The target is a PAS domain-containing protein from Azospirillum, possibly just one domain of it.

Target sequence: MTDALPITPSLAAPLKNRSGKHRGAWPFARGLVNILRGGRGGPPPQQPAETQVDIHRQPLRTALDWHQDMVALWRRHPTFGPGLHDDLKSTGLLPRCVILTARDGGPLCFRYIGEPTRRVFGDRWADQNIGKPHLEDVHGAYAQAIDAQYREAVEGGEPVYNHLVITGLPRPPVNYRHLLFGWSLGHRRQALLALIDS

The binder is a 77-residue miniprotein with this starting sequence: MKEISKEVTRRDSAGRLRDYELTFIFEDDGSVTVRRRYLDPRPGDADVTANNRFDLADEEARRRVRRLFDRDVLGLS

The predicted pose of the binder on its target:
Amino acid sequence: MTDALPITPSLAAPLKNRSGKHRGAWPFARGLVNILRGGRGGPPPQQPAETQVDIHRQPLRTALDWHQDMVALWRRHPTFGPGLHDDLKSTGLLPRCVILTARDGGPLCFRYIGEPTRRVFGDRWADQNIGKPHLEDVHGAYAQAIDAQYREAVEGGEPVYNHLVITGLPRPPVNYRHLLFGWSLGHRRQALLALIDS
Amino acid sequence: MKEISKEVTRRDSAGRLRDYELTFIFEDDGSVTVRRRYLDPRPGDADVTANNRFDLADEEARRRVRRLFDRDVLGLS
């Protein structure tokens, strides 16, 4: 019966057996390719930085109290519309959310980035991303790993609660909890609401 | 420990087809790790490995693993 308990710190600690392996597109295309191609002032760094995203699914019941308030709103609002927006405002949850939408079969684009997420990633990052697809984030490896979670929330019909540990960025490891809620009005309209707590 | 791997092609949220190896790792502690390793990394993208861990005693986690397995390994829905 160890299964239902949140194992956040111990799960965040597991070592990956991905160590020691470089996963470039071509296993033999490292320093030697640079020698063969280099000579015109040197190419930019060719080896991709190895980013690992460890995603530990958490039981929804272990979410924070204010996350549970959002779960309750999500259950009351099967559609993404003005009623949800009014409730987000009246409960004070709106400033704490990240909202993405997709129209006409297009990508999920940031529409609103709230304070907790700005605290984690910075206001400059947030301002630069508003109105843009999340997959255009300068941290492409992170964005790709998160895209799978966004798709799960939009397509799966249930909230997605994870504890993330991200290593391999040019900064200390990033550690946070990520609760996602999705809405889909067919293939052409989608909405995603995300909550972050670090 | 048992592993099941499948090469999968799926669209990302930008509509681009991505090729990746999806591996279900049934860990000794009763969890399942679903590992995604891209086979088509682009210039400028980091080599990405995402390890998504699920405790199967959690009913929500079990349902998600089942949906992923049905969709990507068995080709259902």
């Amino acid at each position: 019966m160890t299964d239902a308990l949140p194992i956040t710190p111990s799960l965040a600690a597991p070592l990956k057996n991905r160590s020691g392996k470089h996963r470039g597109a071509w296993p033999f295309a490292r320093g030697l390719v640079n020698i063969l191609r280099g000579g015109r002032g040197g190419p930019p760094p060719q080896q991709p930085a190895e980013t690992q995203v460890d995603i530990h699914r958490q039981p929804l019941r272990t979410a924070l109290d204010w996350h549970q308030d959002m779960v309750a709103l999500w259950r009351r609002h099967p559609t993404f519309g003005p009623g949800l927006h009014d409730d987000l405002k009246s409960t004070g949850l709106l400033p704490r959310c990240v909202i993405l939408t997709a129209r006409d079969g297009g990508p999920l684009c940031f529409r609103y980035i709230g304070e907790p997420t700005r605290r984690v990633f910075g206001d400059r990052w947030a301002d630069q991303n508003i109105g843009k697809p999340h997959l255009e984030d300068v941290h492409g490896a992170y964005a790709q790993a998160i895209d799978a979670q966004y798709r799960e929330a939009v397509e799966g019909g249930e909230p997605v609660y994870n504890h993330l540990v991200i290593t391999g960025l040019p900064r200390p490891p990033v550690n946070y909890r990520h609760l996602l809620f999705g809405w889909s009005l067919g293939h052409r309209r989608q909405a995603l609401l995300a909550l972050i707590d670090s | 420990m048992k592993e099941i791997s499948k090469e999968v092609t799926r669209r990302d949220s930008a509509g681009r087809l991505r090729d990746y190896e999806l591996t279900f790792i049934f860990e000794d502690d009763g969890s399942v790790t679903v590992r995604r390793r891209y086979l088509d990394p682009r210039p400028g993208d980091a080599d990405v490995t995402a390890n998504n861990r699920f405790d199967l005693a959690d009913e929500e986690a079990r349902r998600r693993v089942r949906r992923l397995f049905d969709r990507d390994v068995l080709g259902l829905s």

The site combines an exposed target strand, Thr51 to Arg57, which pairs with the binder's fourth strand, and a helical surface running from Ala141 to Glu155. All structures and outcomes here are computed: a prediction, rather than an experiment, judges each candidate.

Each candidate makes one replacement in the reference, the best design so far. Replaced residues are the binder's, and their partners are the target's.

What does Arg35Trp do in the binder's third strand, where the arginine has no lasting partner?

Prediction: The candidate scores far below the reference, with no reliable binding arrangement. Lost contacts cannot explain this; the bulky ring may be hard to accommodate.

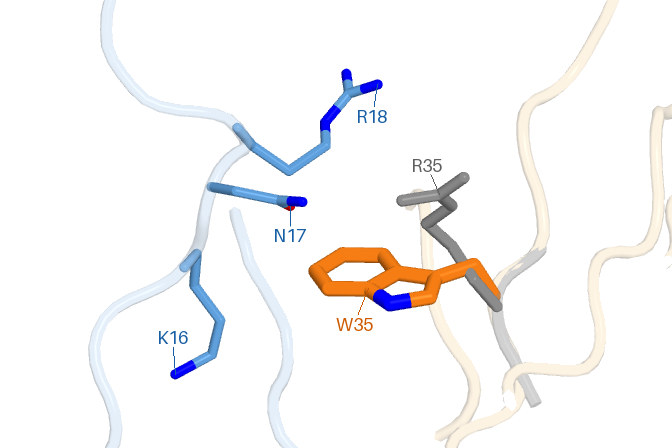
Arg35Trp overlaid on the reference near target Lys16, Asn17 and Arg18, with the old side chain gray, the new one orange and target residues blue. Dashes in these pictures mark polar contacts in a single prediction; only those that persist from model to model count as bonds in the text.

How does Asp58Trp fare, in a loop where the aspartate rests against Pro59?

Prediction: The modelled interface deteriorates sharply, and the binder's placement becomes uncertain. A large aromatic group may not fit this loop.

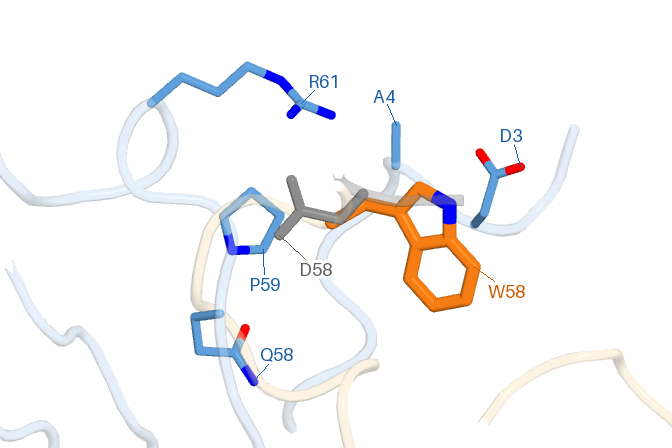
Asp58Trp overlaid on the reference near target Gln58, Pro59 and Arg61.

Asn51, in the fourth strand, pairs its backbone with Val53 and Ile55 and hydrogen-bonds to Asp54. What follows from Asn51Val?

Prediction: It scores far below the reference, without a dependable complex. Valine generally suits strands, but its side chain cannot hydrogen-bond, so the link to Asp54 probably matters.

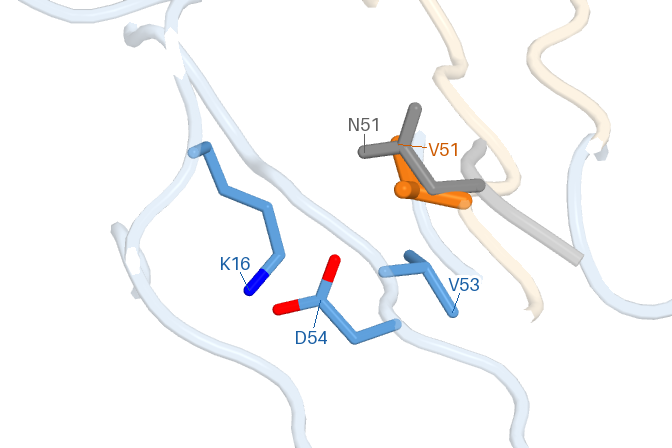
Asn51Val overlaid on the reference near target Val53 and Asp54.

What about Arg37Asp, which reverses the charge of a third-strand residue with no persistent target contact?

Prediction: The modelled interface deteriorates greatly, leaving no trustworthy placement. The contacts offer no explanation, though aspartate tends to be a poor strand former.

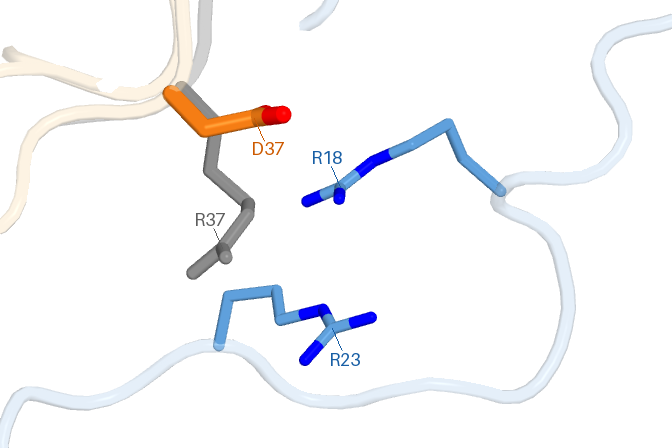
Arg37Asp overlaid on the reference near target Arg18 and Arg23.

What happens with Asp58Lys, at the loop position that touches Pro59?

Prediction: This also scores far below the reference and cannot be placed reliably. Tryptophan and lysine are both longer than aspartate and lack its negative charge, so either property could count here.

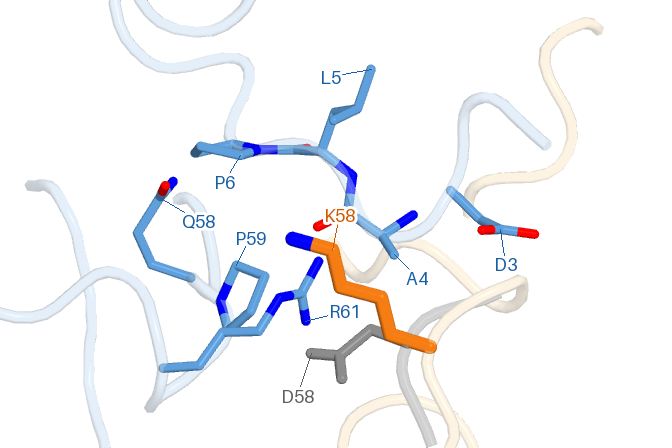
Asp58Lys overlaid on the reference near target Gln58, Pro59 and Arg61.

Tyr38, in the third strand, lies against Gln144 and hydrogen-bonds to it. What is the effect of Tyr38Ala?

Prediction: The candidate falls far below the reference. Alanine keeps no stable contact, and the binder shifts. New bonds elsewhere, including binder Arg36 to the Gln144 backbone, apparently cannot make up for the missing ring.

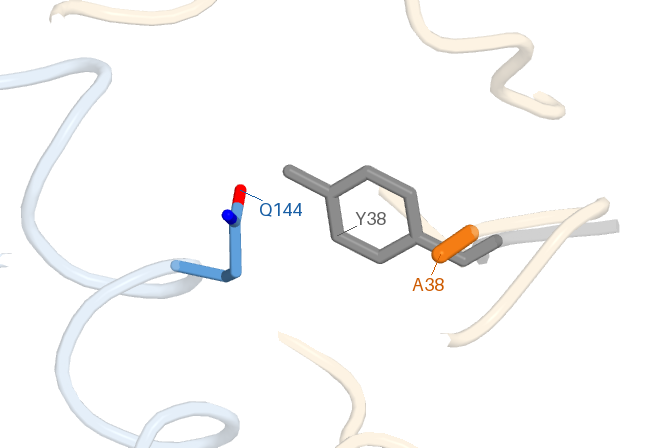
Tyr38Ala beside target Gln144.

Arg64, in the binder's helix, forms a salt bridge with Glu152 but sits near the like-charged Arg57. How does Arg64Ile compare?

Prediction: The modelled interface deteriorates. Isoleucine only grazes both residues, and the shifted binder loses hydrogen bonds from Asn52 to Gln149 and from Glu60 to the Leu60 backbone. The salt bridge seems to outweigh the repulsion.

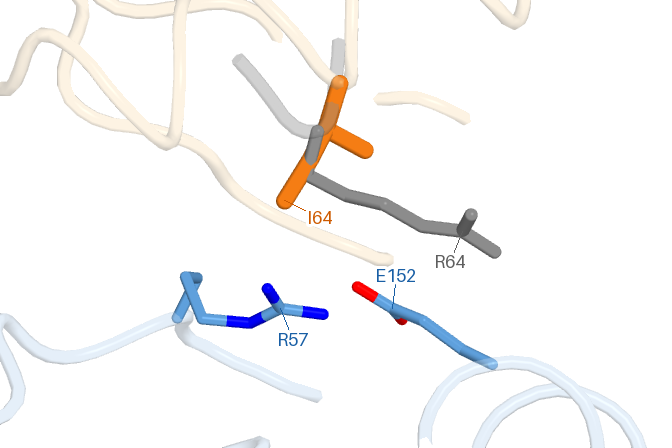
Arg64Ile with target Arg57 and Glu152.

What does Asn52Gly do, where the fourth-strand asparagine leans on Ile55 and hydrogen-bonds to Gln149?

Prediction: It scores far below the reference, and no convincing complex emerges. Glycine removes the side chain, and its flexibility may also loosen the pairing strand.

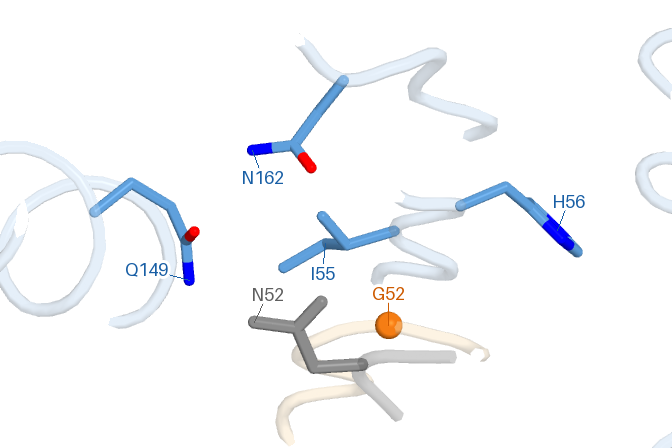
Asn52Gly overlaid on the reference near target Ile55 and Gln149.

Further along that strand, Phe54 lies against Arg57. How does Phe54His fare?

Prediction: The deterioration is large, with the binder's position left in doubt. The smaller, more polar ring may pack less well against the arginine or within the binder itself.

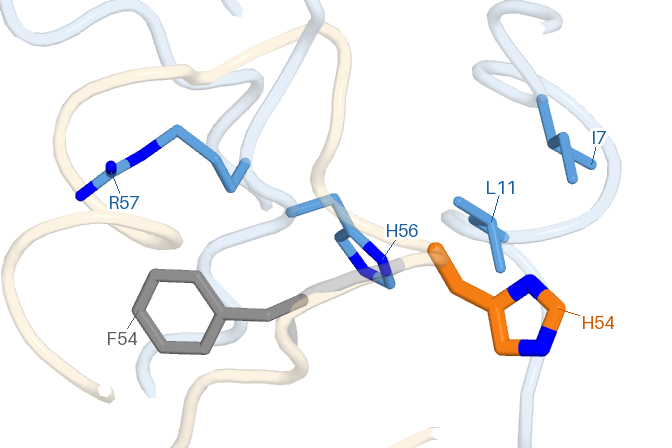
Phe54His overlaid on the reference near target His56 and Arg57.

Ser13, in a loop, hydrogen-bonds to His134 and Asp147. What comes of Ser13His?

Prediction: The candidate scores below the reference. Histidine keeps bonds to Asp147, adds one to Gln190 and touches Leu108, Tyr150 and Arg151. However, the His134 bond disappears, the binder shifts, and its Glu60 releases the Leu60 backbone. The extra bulk may cost more than the added contacts supply.

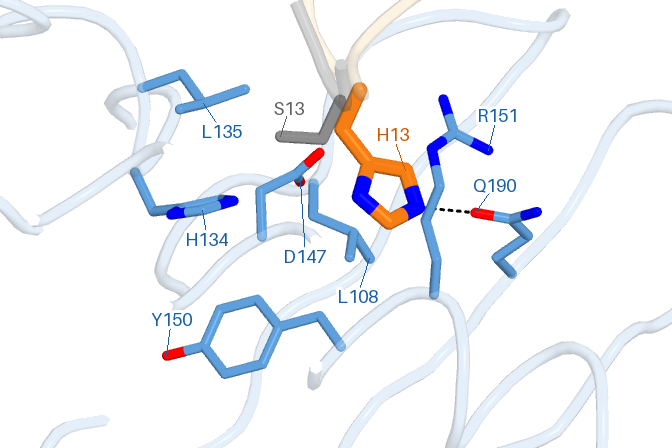
Ser13His among target Leu108, His134, Asp147, Tyr150, Arg151 and Gln190.

What does Arg35Ser do at the third-strand position where arginine lacks a regular partner?

Prediction: It scores about level with the reference, which stays. Serine also finds no lasting partner, and the binder shifts, losing bonds to Gln149 and Leu60. Arginine thus seems dispensable, which points to tryptophan's bulk or hydrophobicity as the earlier problem.

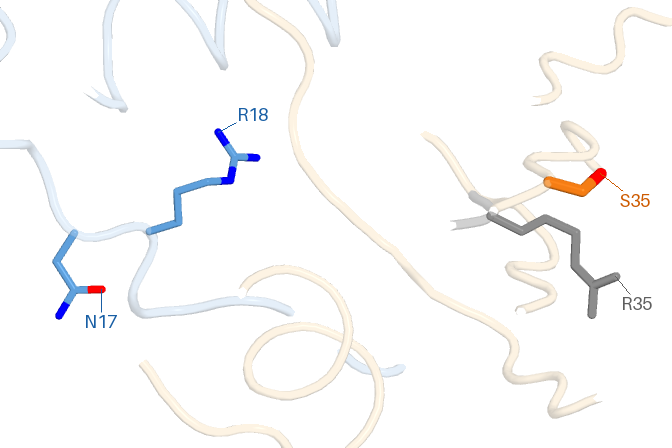
Arg35Ser near target Asn17 and Arg18.

Asp45, in a loop, only brushes Pro48 and Gly140. What is the effect of Asp45Asn?

Prediction: The modelled interface improves, and this candidate becomes the reference. Asparagine makes no consistent contact, but the binder resettles: its Arg36 meets Ala148 and its Asn52 hydrogen-bonds to the Ile55 backbone. The benefit looks indirect, perhaps from removing a charge while keeping the shape.

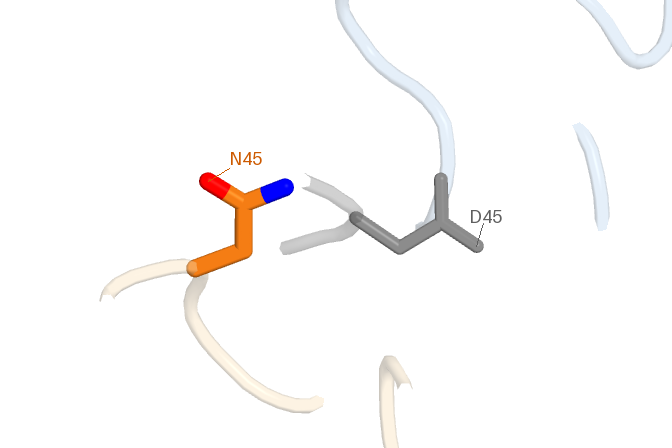
Asp45Asn with the old binder overlaid on the new pose, and no target residue close enough to draw.

With Asn45 in place, how does Arg42Tyr fare, where the loop arginine skims Asp137 through Ala141?

Prediction: The result is essentially unchanged, so the replacement is not kept. Tyrosine settles against Leu135 and Gln144, but the shifted binder gives up contacts, including Arg36 with Ala148 and the Asn52 bond to Ile55. Gains and losses plausibly cancel.

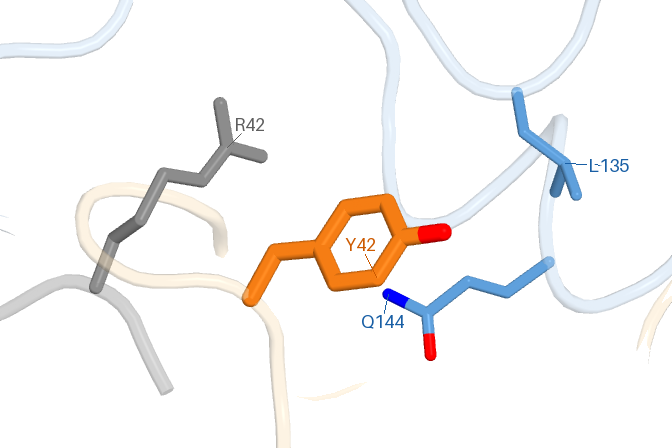
Arg42Tyr with target Leu135 and Gln144, the old binder overlaid on the new pose.

In the current reference, Tyr38 rests on Gln144 and Ala145. What does Tyr38Trp bring?

Prediction: It scores above the reference and takes its place. Tryptophan covers both residues and reaches Ala148, while a shift lets binder Ser13 hydrogen-bond to Arg151 and the Leu108 backbone. Together with the alanine result, this suggests that a broad ring suits the helix face, whose small alanines leave room for it.

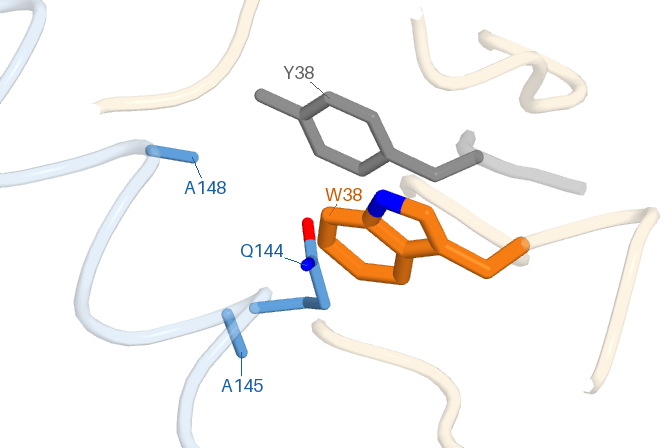
Tyr38Trp against target Gln144, Ala145 and Ala148.

Asn45 now lies just within reach of Ala141. What happens with Asn45Gln?

Prediction: The modelled interface deteriorates, so asparagine stays. Glutamine hardly meets Gly140, and the binder moves, with Ser13 losing its hold on Leu108 and Arg151. Both amides are neutral, so length apparently matters as well as charge.

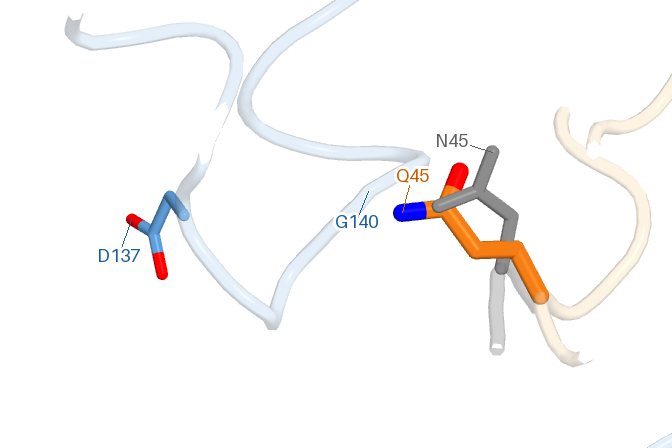
Asn45Gln near target Asp137 and Gly140.

The best design carries Asp45Asn and Tyr38Trp. It scores far above the starting design, and its interface is predicted with confidence.

Final sequence: MKEISKEVTRRDSAGRLRDYELTFIFEDDGSVTVRRRWLDPRPGNADVTANNRFDLADEEARRRVRRLFDRDVLGLS

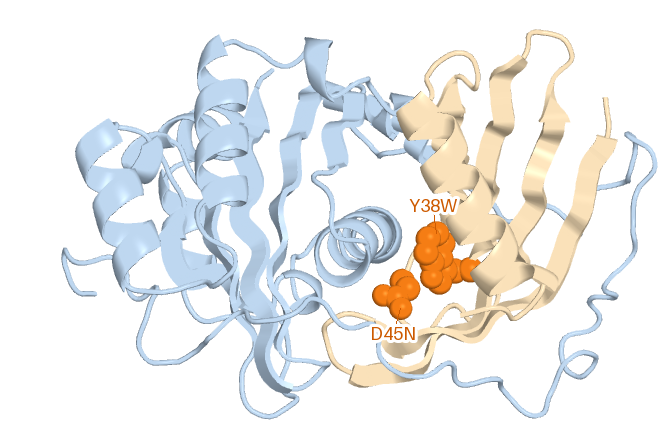
The final complex, with the target pale blue, the binder pale orange and the changed side chains as orange spheres.

The predictions favor a binder whose residues 47 to 53 pair backbone to backbone with target Thr51 to Arg57. Along this edge they favor Asn51 for bonding to Asp54, Asn52 for Ile55 and Gln149, a hydrophobic ring at 54 against Arg57, and a short acidic residue at 58 beside Pro59.

On the target's helical surface, they favor a large aromatic at binder position 38 over Gln144, Ala145 and Ala148, a small hydrogen-bonding residue at 13 by Asp147, and a positive charge at 64 facing Glu152. Away from close contact, short, neutral asparagine does best at 45.

They disfavor trimming positions 38 or 52 to alanine or glycine, adding bulk at 13 or 58, and placing tryptophan at 35 or aspartate at 37, even though those last positions start with no lasting target contact.